# A three-helix minibinder against nicotianamine synthase

The starting design was a 64-residue minibinder whose three helices lay against a largely hydrophobic, helical surface of a nicotianamine synthase protein from Anaerobranca.

Target sequence: MDFWDICKTTNFFEKILVKVPLFSILYLLFYKKAVETEWEFAGLLTEDKVLFIGGGAIPYSAIILSNKVKHITVIDNDKKSVNLAKKIINYFRINNITINYENGQYVNPKDYDVIFLPLQAQPKNKILANIKSHCHENTKILMRIPKKAFTKFYTPIKDLAIKNYKEKAVNQLTYNKIIMFYPGDIKNE

Starting binder: MSEEEVEAALETLKKAAEENDEDAFIAAMQELGASFGDDEEEEEEELEEVTPRVARLVLRLVWR

Computed backbone of the complex, before any changes:
Amino acid sequence: MDFWDICKTTNFFEKILVKVPLFSILYLLFYKKAVETEWEFAGLLTEDKVLFIGGGAIPYSAIILSNKVKHITVIDNDKKSVNLAKKIINYFRINNITINYENGQYVNPKDYDVIFLPLQAQPKNKILANIKSHCHENTKILMRIPKKAFTKFYTPIKDLAIKNYKEKAVNQLTYNKIIMFYPGDIKNE
Amino acid sequence: MSEEEVEAALETLKKAAEENDEDAFIAAMQELGASFGDDEEEEEEELEEVTPRVARLVLRLVWR
Repeated sequence: MDFWDICKTTNFFEKILVKVPLFSILYLLFYKKAVETEWEFAGLLTEDKVLFIGGGAIPYSAIILSNKVKHITVIDNDKKSVNLAKKIINYFRINNITINYENGQYVNPKDYDVIFLPLQAQPKNKILANIKSHCHENTKILMRIPKKAFTKFYTPIKDLAIKNYKEKAVNQLTYNKIIMFYPGDIKNE
Repeated sequence: MSEEEVEAALETLKKAAEENDEDAFIAAMQELGASFGDDEEEEEEELEEVTPRVARLVLRLVWR
């Protein structure tokens, strides 16, 4: 691939981002307050290394948090989502977000201070088993909890074996609270 | 739209988001999108130039 092919490829990528709906980019502003509430609730530090399991094609939360923590790794098991998310992160020139094609059931969760589980992180029980087996005891686990109307799409907290947790109200379309717990709070059963 | 007009529209969106008023947020987005589409002859060129600028301004507001 010569220099002109590289230039054309870069230009094409920028034109694709222009065609990404303007409304999708504007939604960063809508999610900002909820994500900052979650950041304050969890007491995230500028030194924290964060893992997002199931970041999707537009990793809104990672983008909003990127200037508040040391590093963010976002994983997703959908290759198309990973490819788009990488293009978006590069377009915004965010250099402390890494996007990987990985499965939350098998990812190595050991080197993170915080693990963030959005609604899309599934299957929750297997992801939690991985965390319990491999994370350090002090790792903060943040999990968004779906509204009742959305529990047919997302695992409700009643179906998960979590002994103790703190919770904070966060009023969003698909979820109404976030919980925080530690690997020791995950039951084996 | 001028840079000042875009920034004012983004501040309106930011206020609607802070109040968790999604209806007001959507209405403001639709109004901003319609401003870009008022001149059909210039619509494509204007959107191509404005979207990267709007994205940059949005990040500034998000990280502020």

Helices 1 and 2 covered the target's Phe23, Leu26, Tyr27 and Phe30, with binder Phe25 and Met29 in the middle. Helix 3 ran past the target's Leu22, Ile25, Leu28, Leu29 and Phe92, and ended beside its Ile63 and Asn67. Every structure here, and every gain, loss or tie, was computed rather than measured.

In each round, a script made replacements in the baseline, the best design up to that point.

## Helix 2 and its neighbours

Round 1 combined K14A and G33A, at binder positions that had no steady contact with the target. The modelled interaction got stronger, and both replacements entered the baseline. Ala14 remained out of contact, while Ala33 settled against the target's Phe23, although binder Val62 lost a backbone hydrogen bond to target Lys32. The added methyl group may have filled a small gap, and alanine also favours a helix more than glycine does, but a contribution from K14A could not be excluded.

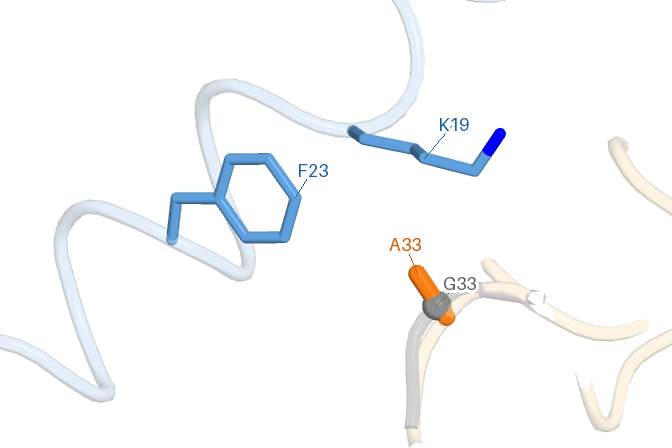
G33A beside target Lys19 and Phe23, with the old side chain in gray, the new one in orange and target residues in blue. Only one of the repeated predictions is pictured each time, with dashes for its possible hydrogen bonds; a bond that most other predictions lack is treated as absent in the text.

In round 2, I26D replaced an isoleucine that grazed the target's Tyr27, and L47I a leucine resting on its Val18. Computed binding fell sharply. The binder shifted, Ile47 found no steady partner, and binder Glu22 lost its hydrogen bond to target Tyr27. Either a charge near the hydrophobic face or a differently branched side chain at 47 could have disturbed the fit.

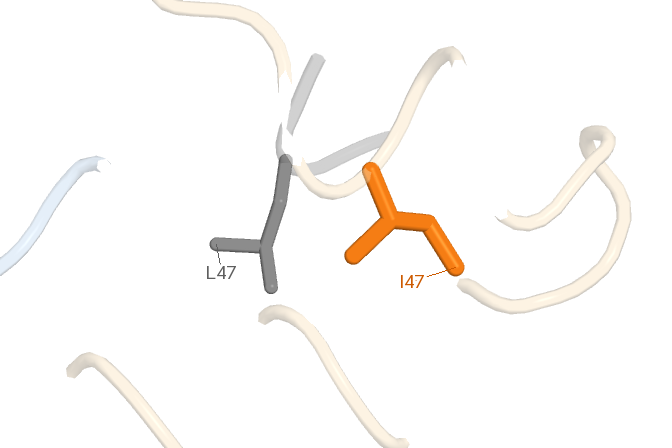
The site of L47I, with no target residue near enough to be drawn.

Round 3 tested F25I and V62Y. Binder Phe25 had spanned the target's Leu26, Tyr27, Leu29 and Phe30, while binder Val62 met its Leu28, Leu29 and Ile64. The variant ranked far lower and could not be placed reliably on the target. Isoleucine may have covered too little of the patch, or tyrosine may have crowded a space suited to valine.

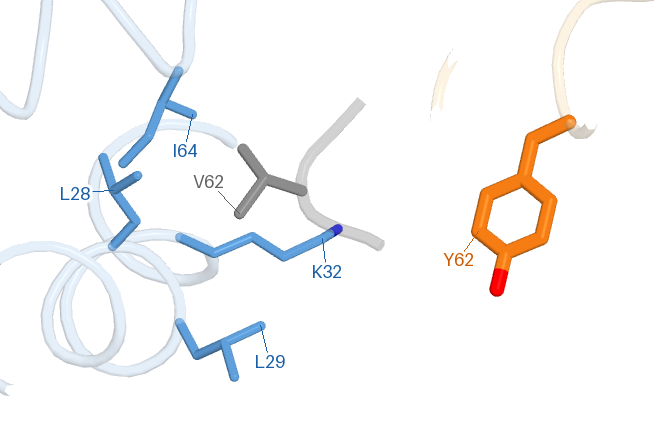
V62Y with target Leu28, Leu29, Lys32 and Ile64.

Round 4 brought L10Y and L13P to helix 1, where Leu10 brushed the target's Leu26 and Leu29, and Leu13 lay against its Leu26. The pair came out far behind in the prediction, with no dependable binding position. Proline lacks the backbone NH that a helix needs, making it the likelier cause, though the tyrosine was not tested separately.

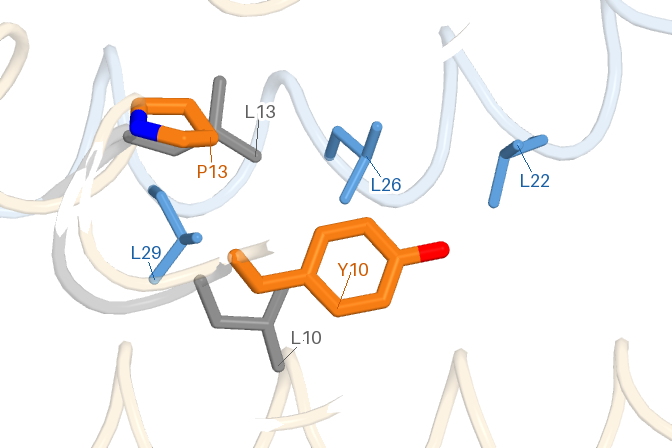
L10Y and L13P near target Leu22, Leu26 and Leu29.

## The C-terminal end and the central patch

Round 5 paired Q30E, at a position without steady contact, with W63H. The binder's tryptophan had lain against the target's Ile64, Asn67 and Ile94, with hydrogen bonds to its Ile63 backbone and Asn67. Computed binding went up, and the pair was carried forward. Glu30 stayed clear of the target, whereas His63 hydrogen-bonded to the backbones of target Ile63 and Ile64 and to its Ser66. Binder Arg56 also came against target Arg93, despite their like charges. A ring with polar atoms plausibly suited this helix end, although the gain belonged to the pair.

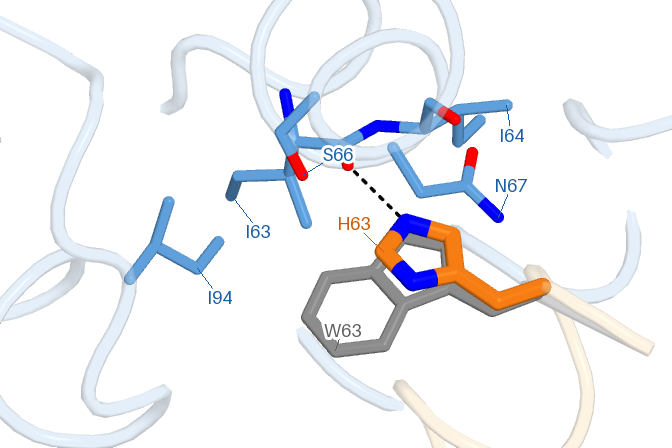
W63H among target Ile63, Ile64, Ser66, Asn67 and Ile94.

In round 6, A33M changed the alanine on the target's Phe23, and V58Y changed the valine nestled among its Ile25, Leu28 and Leu29. The modelled interaction became much weaker, and no trustworthy arrangement emerged. Both side chains had grown considerably, so crowding at either site was a reasonable explanation.

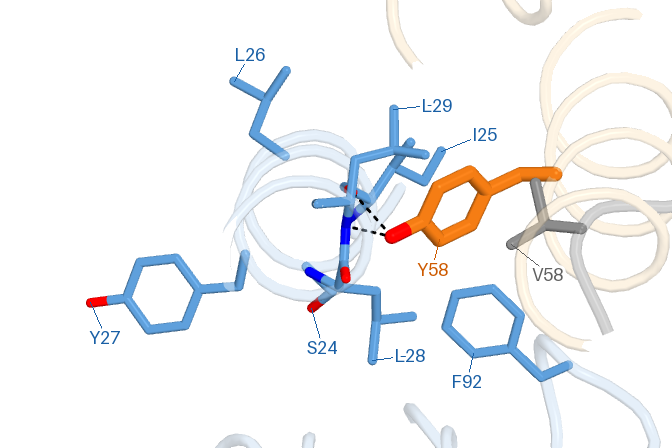
V58Y beside target residues including Ile25, Leu28, Leu29 and Phe92.

Round 7 introduced E22G and E40H. Binder Glu22 had hydrogen-bonded to the target's Tyr27 and leaned on its Phe30, while binder Glu40 only skimmed its Asn11. This design ranked far below the baseline. His40 made no steady contact, Gly22 lay loosely near the target's Met1, Phe3 and Ile6, and binder Ile26 and Met29 picked up target Phe12. These new neighbours suggested that helix 2 sat differently, perhaps because the glutamate had helped to align it.

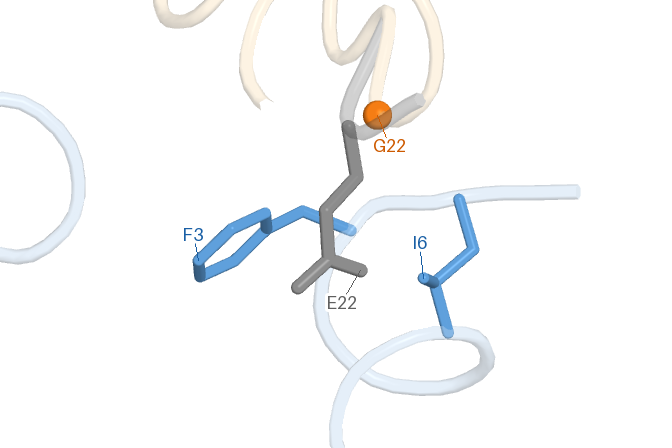
E22G near target Phe3 and Ile6.

Round 8 tried A33G and V58N, again at the residues facing the target's Phe23 and its Ile25, Leu28 and Leu29. Predicted binding dropped steeply, leaving the binder's position uncertain. Since the starting design had docked with Gly33, suspicion fell mainly on Asn58, whose polar amide would be poorly satisfied among aliphatic side chains.

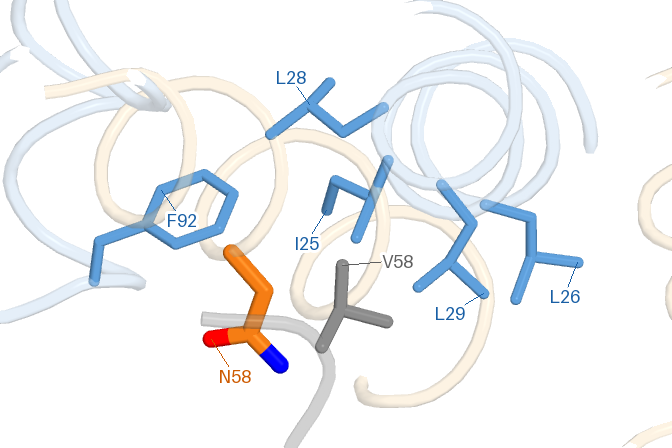
V58N with target Ile25, Leu26, Leu28, Leu29 and Phe92.

Round 9 made F36L, at a contact with the target's Leu22, and H63Y, at the histidine bonded to its Ile63, Ile64 and Ser66. Computed binding was essentially unchanged, and the baseline stood. Leu36 still reached target Leu22, while Tyr63 kept the hydrogen bonds to target Ile63 and Ser66 and packed against its Ile64 and Asn67. Each new residue apparently did much the same job as the old, though opposing effects could have cancelled.

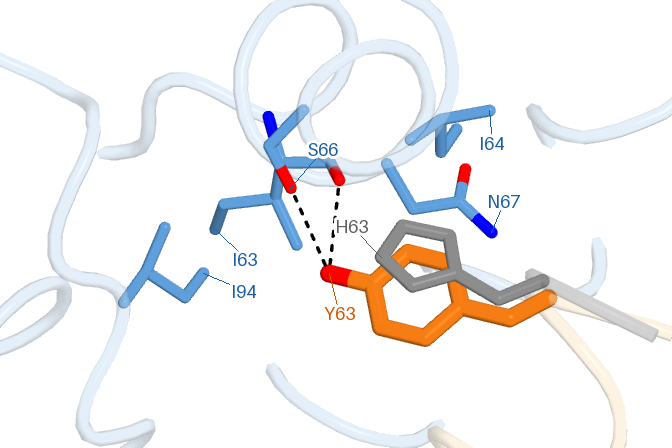
H63Y among target Ile63, Ile64, Ser66, Asn67 and Ile94.

In round 10, F25N replaced the ring spread over the target's Leu26, Tyr27, Leu29 and Phe30, and E44Q altered a glancing contact with its Val18. The variant finished far behind in the prediction, without a reliable placement. E44Q was the milder chemical change, so this result, like round 3, pointed to a need for a broad hydrophobic side chain at binder position 25.

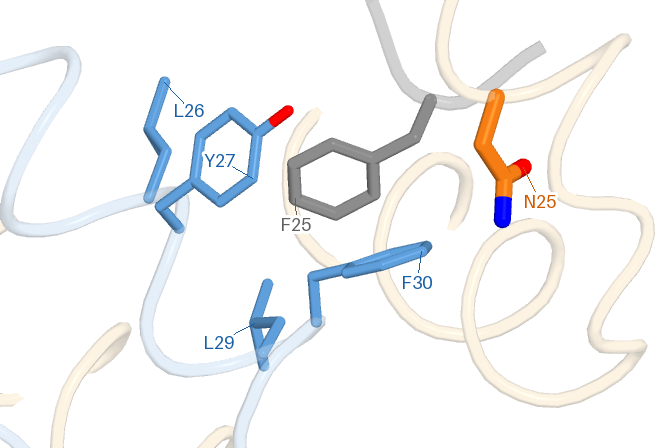
F25N facing target Leu26, Tyr27, Leu29 and Phe30.

## Helix 3 and the flanking contacts

Round 11 combined V54F and A55V. Binder Val54 had touched the target's Leu22, and binder Ala55 had sat against its Ile25, Tyr91 and Phe92. The modelled interaction got weaker. Phe54 retained target Leu22, but Val55 no longer reached target Ile25, and a salt bridge between binder Glu43 and target Lys19 disappeared. The added bulk may have nudged helix 3 out of its close fit.

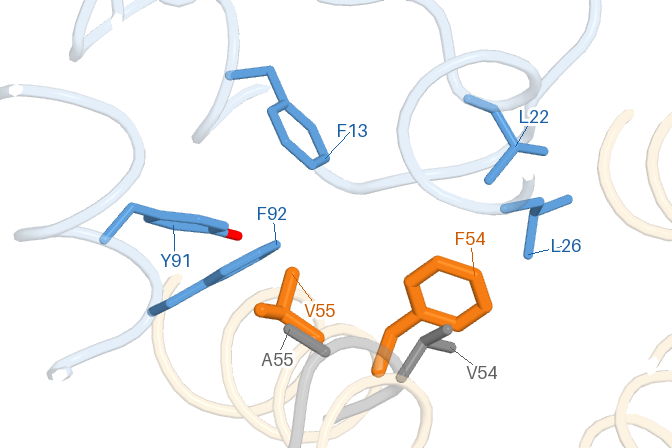
V54F and A55V near target Leu22, Leu26, Tyr91 and Phe92.

Round 12 tested M29F and V58A. The binder's Met29 had lain across target Phe23, Leu26 and Tyr27, and its Val58 among target Ile25, Leu28 and Leu29. Computed binding went down a long way, and the complex could not be modelled with confidence. A rigid ring might not fit where flexible methionine had, and alanine would leave the valine's space partly empty. Larger, polar and smaller residues at 58 had now all accompanied large predicted losses, though never as lone changes.

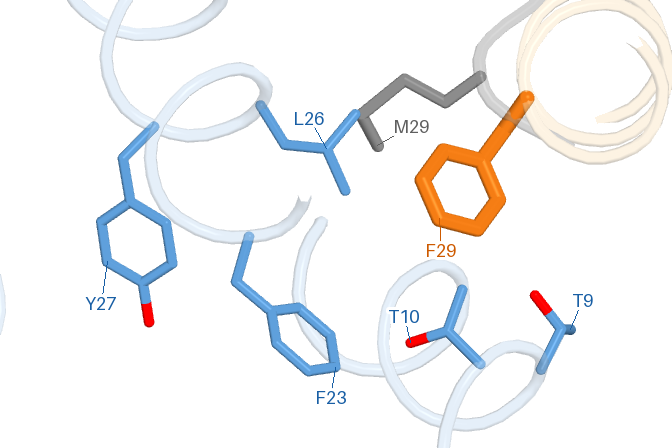
M29F beside target residues including Phe23, Leu26 and Tyr27.

In round 13, L13P changed the leucine on the target's Leu26, and L59M the leucine on its Phe92 and Ile94. The design ranked much lower. Met59 kept both partners, but Pro13 had no steady contact, and binder Phe25 and Leu32 lost touch with target Leu29 and Leu26, respectively. As in round 4, a helix distorted by proline was the more natural explanation.

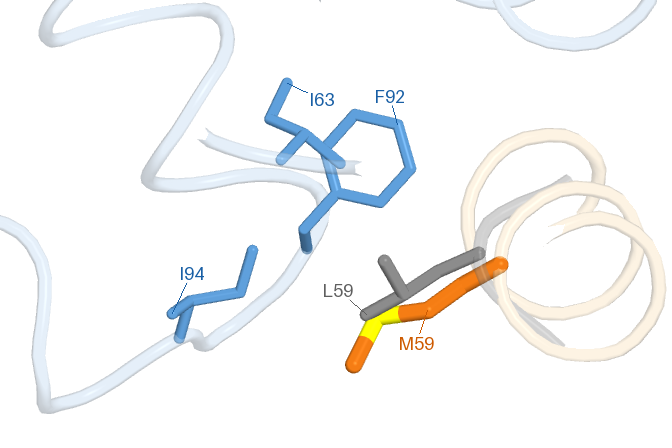
L59M with target Ile63, Phe92 and Ile94.

Round 14 paired A33L, opposite the target's Phe23, with L59F, opposite its Phe92 and Ile94. The prediction put this variant far behind and offered no convincing docked structure. Either enlargement could have caused crowding. Together with round 6, the result suggested that binder position 33 had little room to spare.

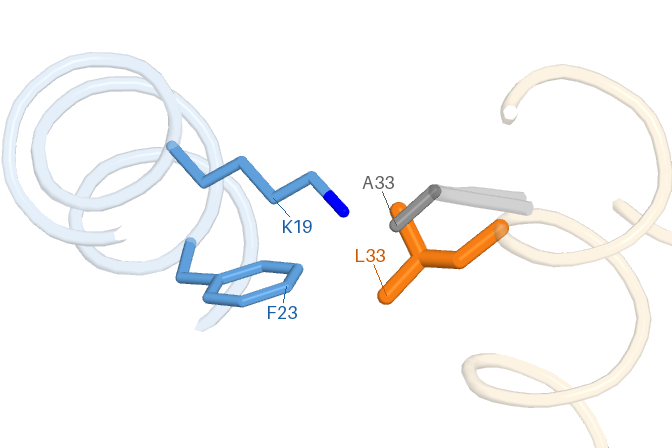
A33L beside target Lys19 and Phe23.

Round 15 introduced F36I and L61I, where the old residues had rested on the target's Leu22 and Leu29, respectively. The pair came out ahead in the prediction and became the baseline. Ile36 only grazed target Leu22, while Ile61 kept target Leu29 and gained a backbone hydrogen bond to its Lys32. Binder Val62 and Arg64 gave up their own contacts with that lysine. The end of helix 3 may have seated better, but these exchanges did not clearly explain the gain.

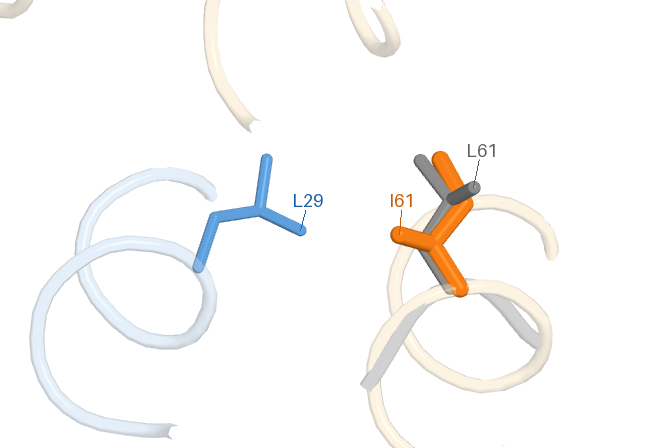
L61I against target Leu29.

Round 16 made L59I and H63F. Binder Leu59 had contacted the target's Phe92 and Ile94, and binder His63 had hydrogen-bonded to its Ile63, Ile64, Ser66 and Asn67. The modelled interaction weakened greatly. Ile59 reached only target Phe92, Phe63 merely lay against target Ile63, and binder Arg56 lost its hydrogen bond to the target's Tyr91 backbone. Unlike tryptophan, histidine and tyrosine, phenylalanine has no side-chain hydrogen-bonding group, which may have mattered alongside the lost packing at 59.

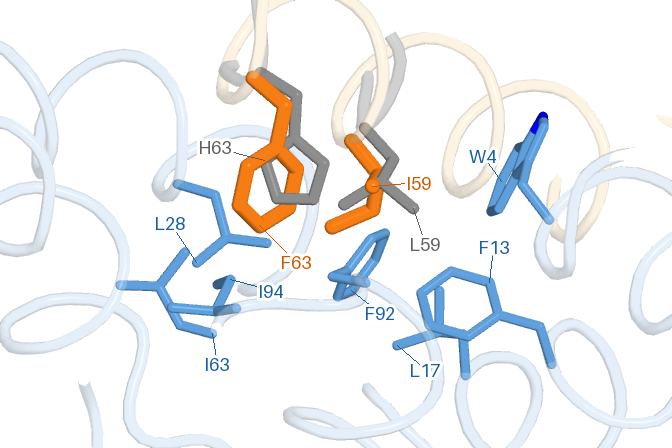
L59I and H63F with target residues including Ile63, Phe92 and Ile94.

## The interface as a whole

The best design came from round 15 and carried K14A, Q30E, G33A, F36I, L61I and W63H. Its predicted binding ranked far above that of the starting design, and its interface was modelled with confidence.

Final binder: MSEEEVEAALETLAKAAEENDEDAFIAAMEELAASIGDDEEEEEEELEEVTPRVARLVLRIVHR

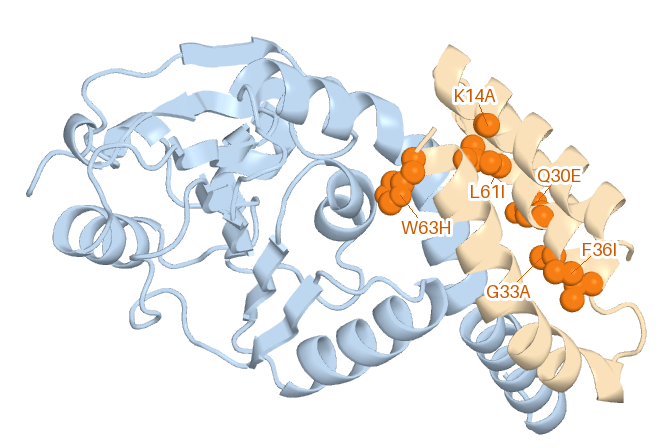
The final complex, with the target in pale blue, the binder in pale orange and the side chains that differ from the start as orange spheres.

Because replacements always came in pairs, the preferences at single positions remained inferences. The predictions favoured a close-fitting hydrophobic centre, with binder Leu13, Phe25 and Met29 around the target's Leu26, binder Val58 and Val62 on its Leu28 and Leu29, and binder Leu59 on its Phe92 and Ile94. Small alanines suited binder positions 33 and 55, while aliphatic residues served at 36, 47, 54 and 61.

At the edges, the predictions favoured polar partners: binder Glu22 for the target's Tyr27, and a hydrogen-bonding ring, histidine or tyrosine, at binder position 63 near its Ser66. Binder Glu40 and Glu43 completed the rim through salt bridges to target Lys15 and Lys19. The changes to avoid, on this computed evidence, were proline in helix 1, polar or smaller residues at binder positions 25 and 58, extra bulk at 33, 54, 55, 58 or 62, and removal of the hydrogen-bonding groups at 22 and 63.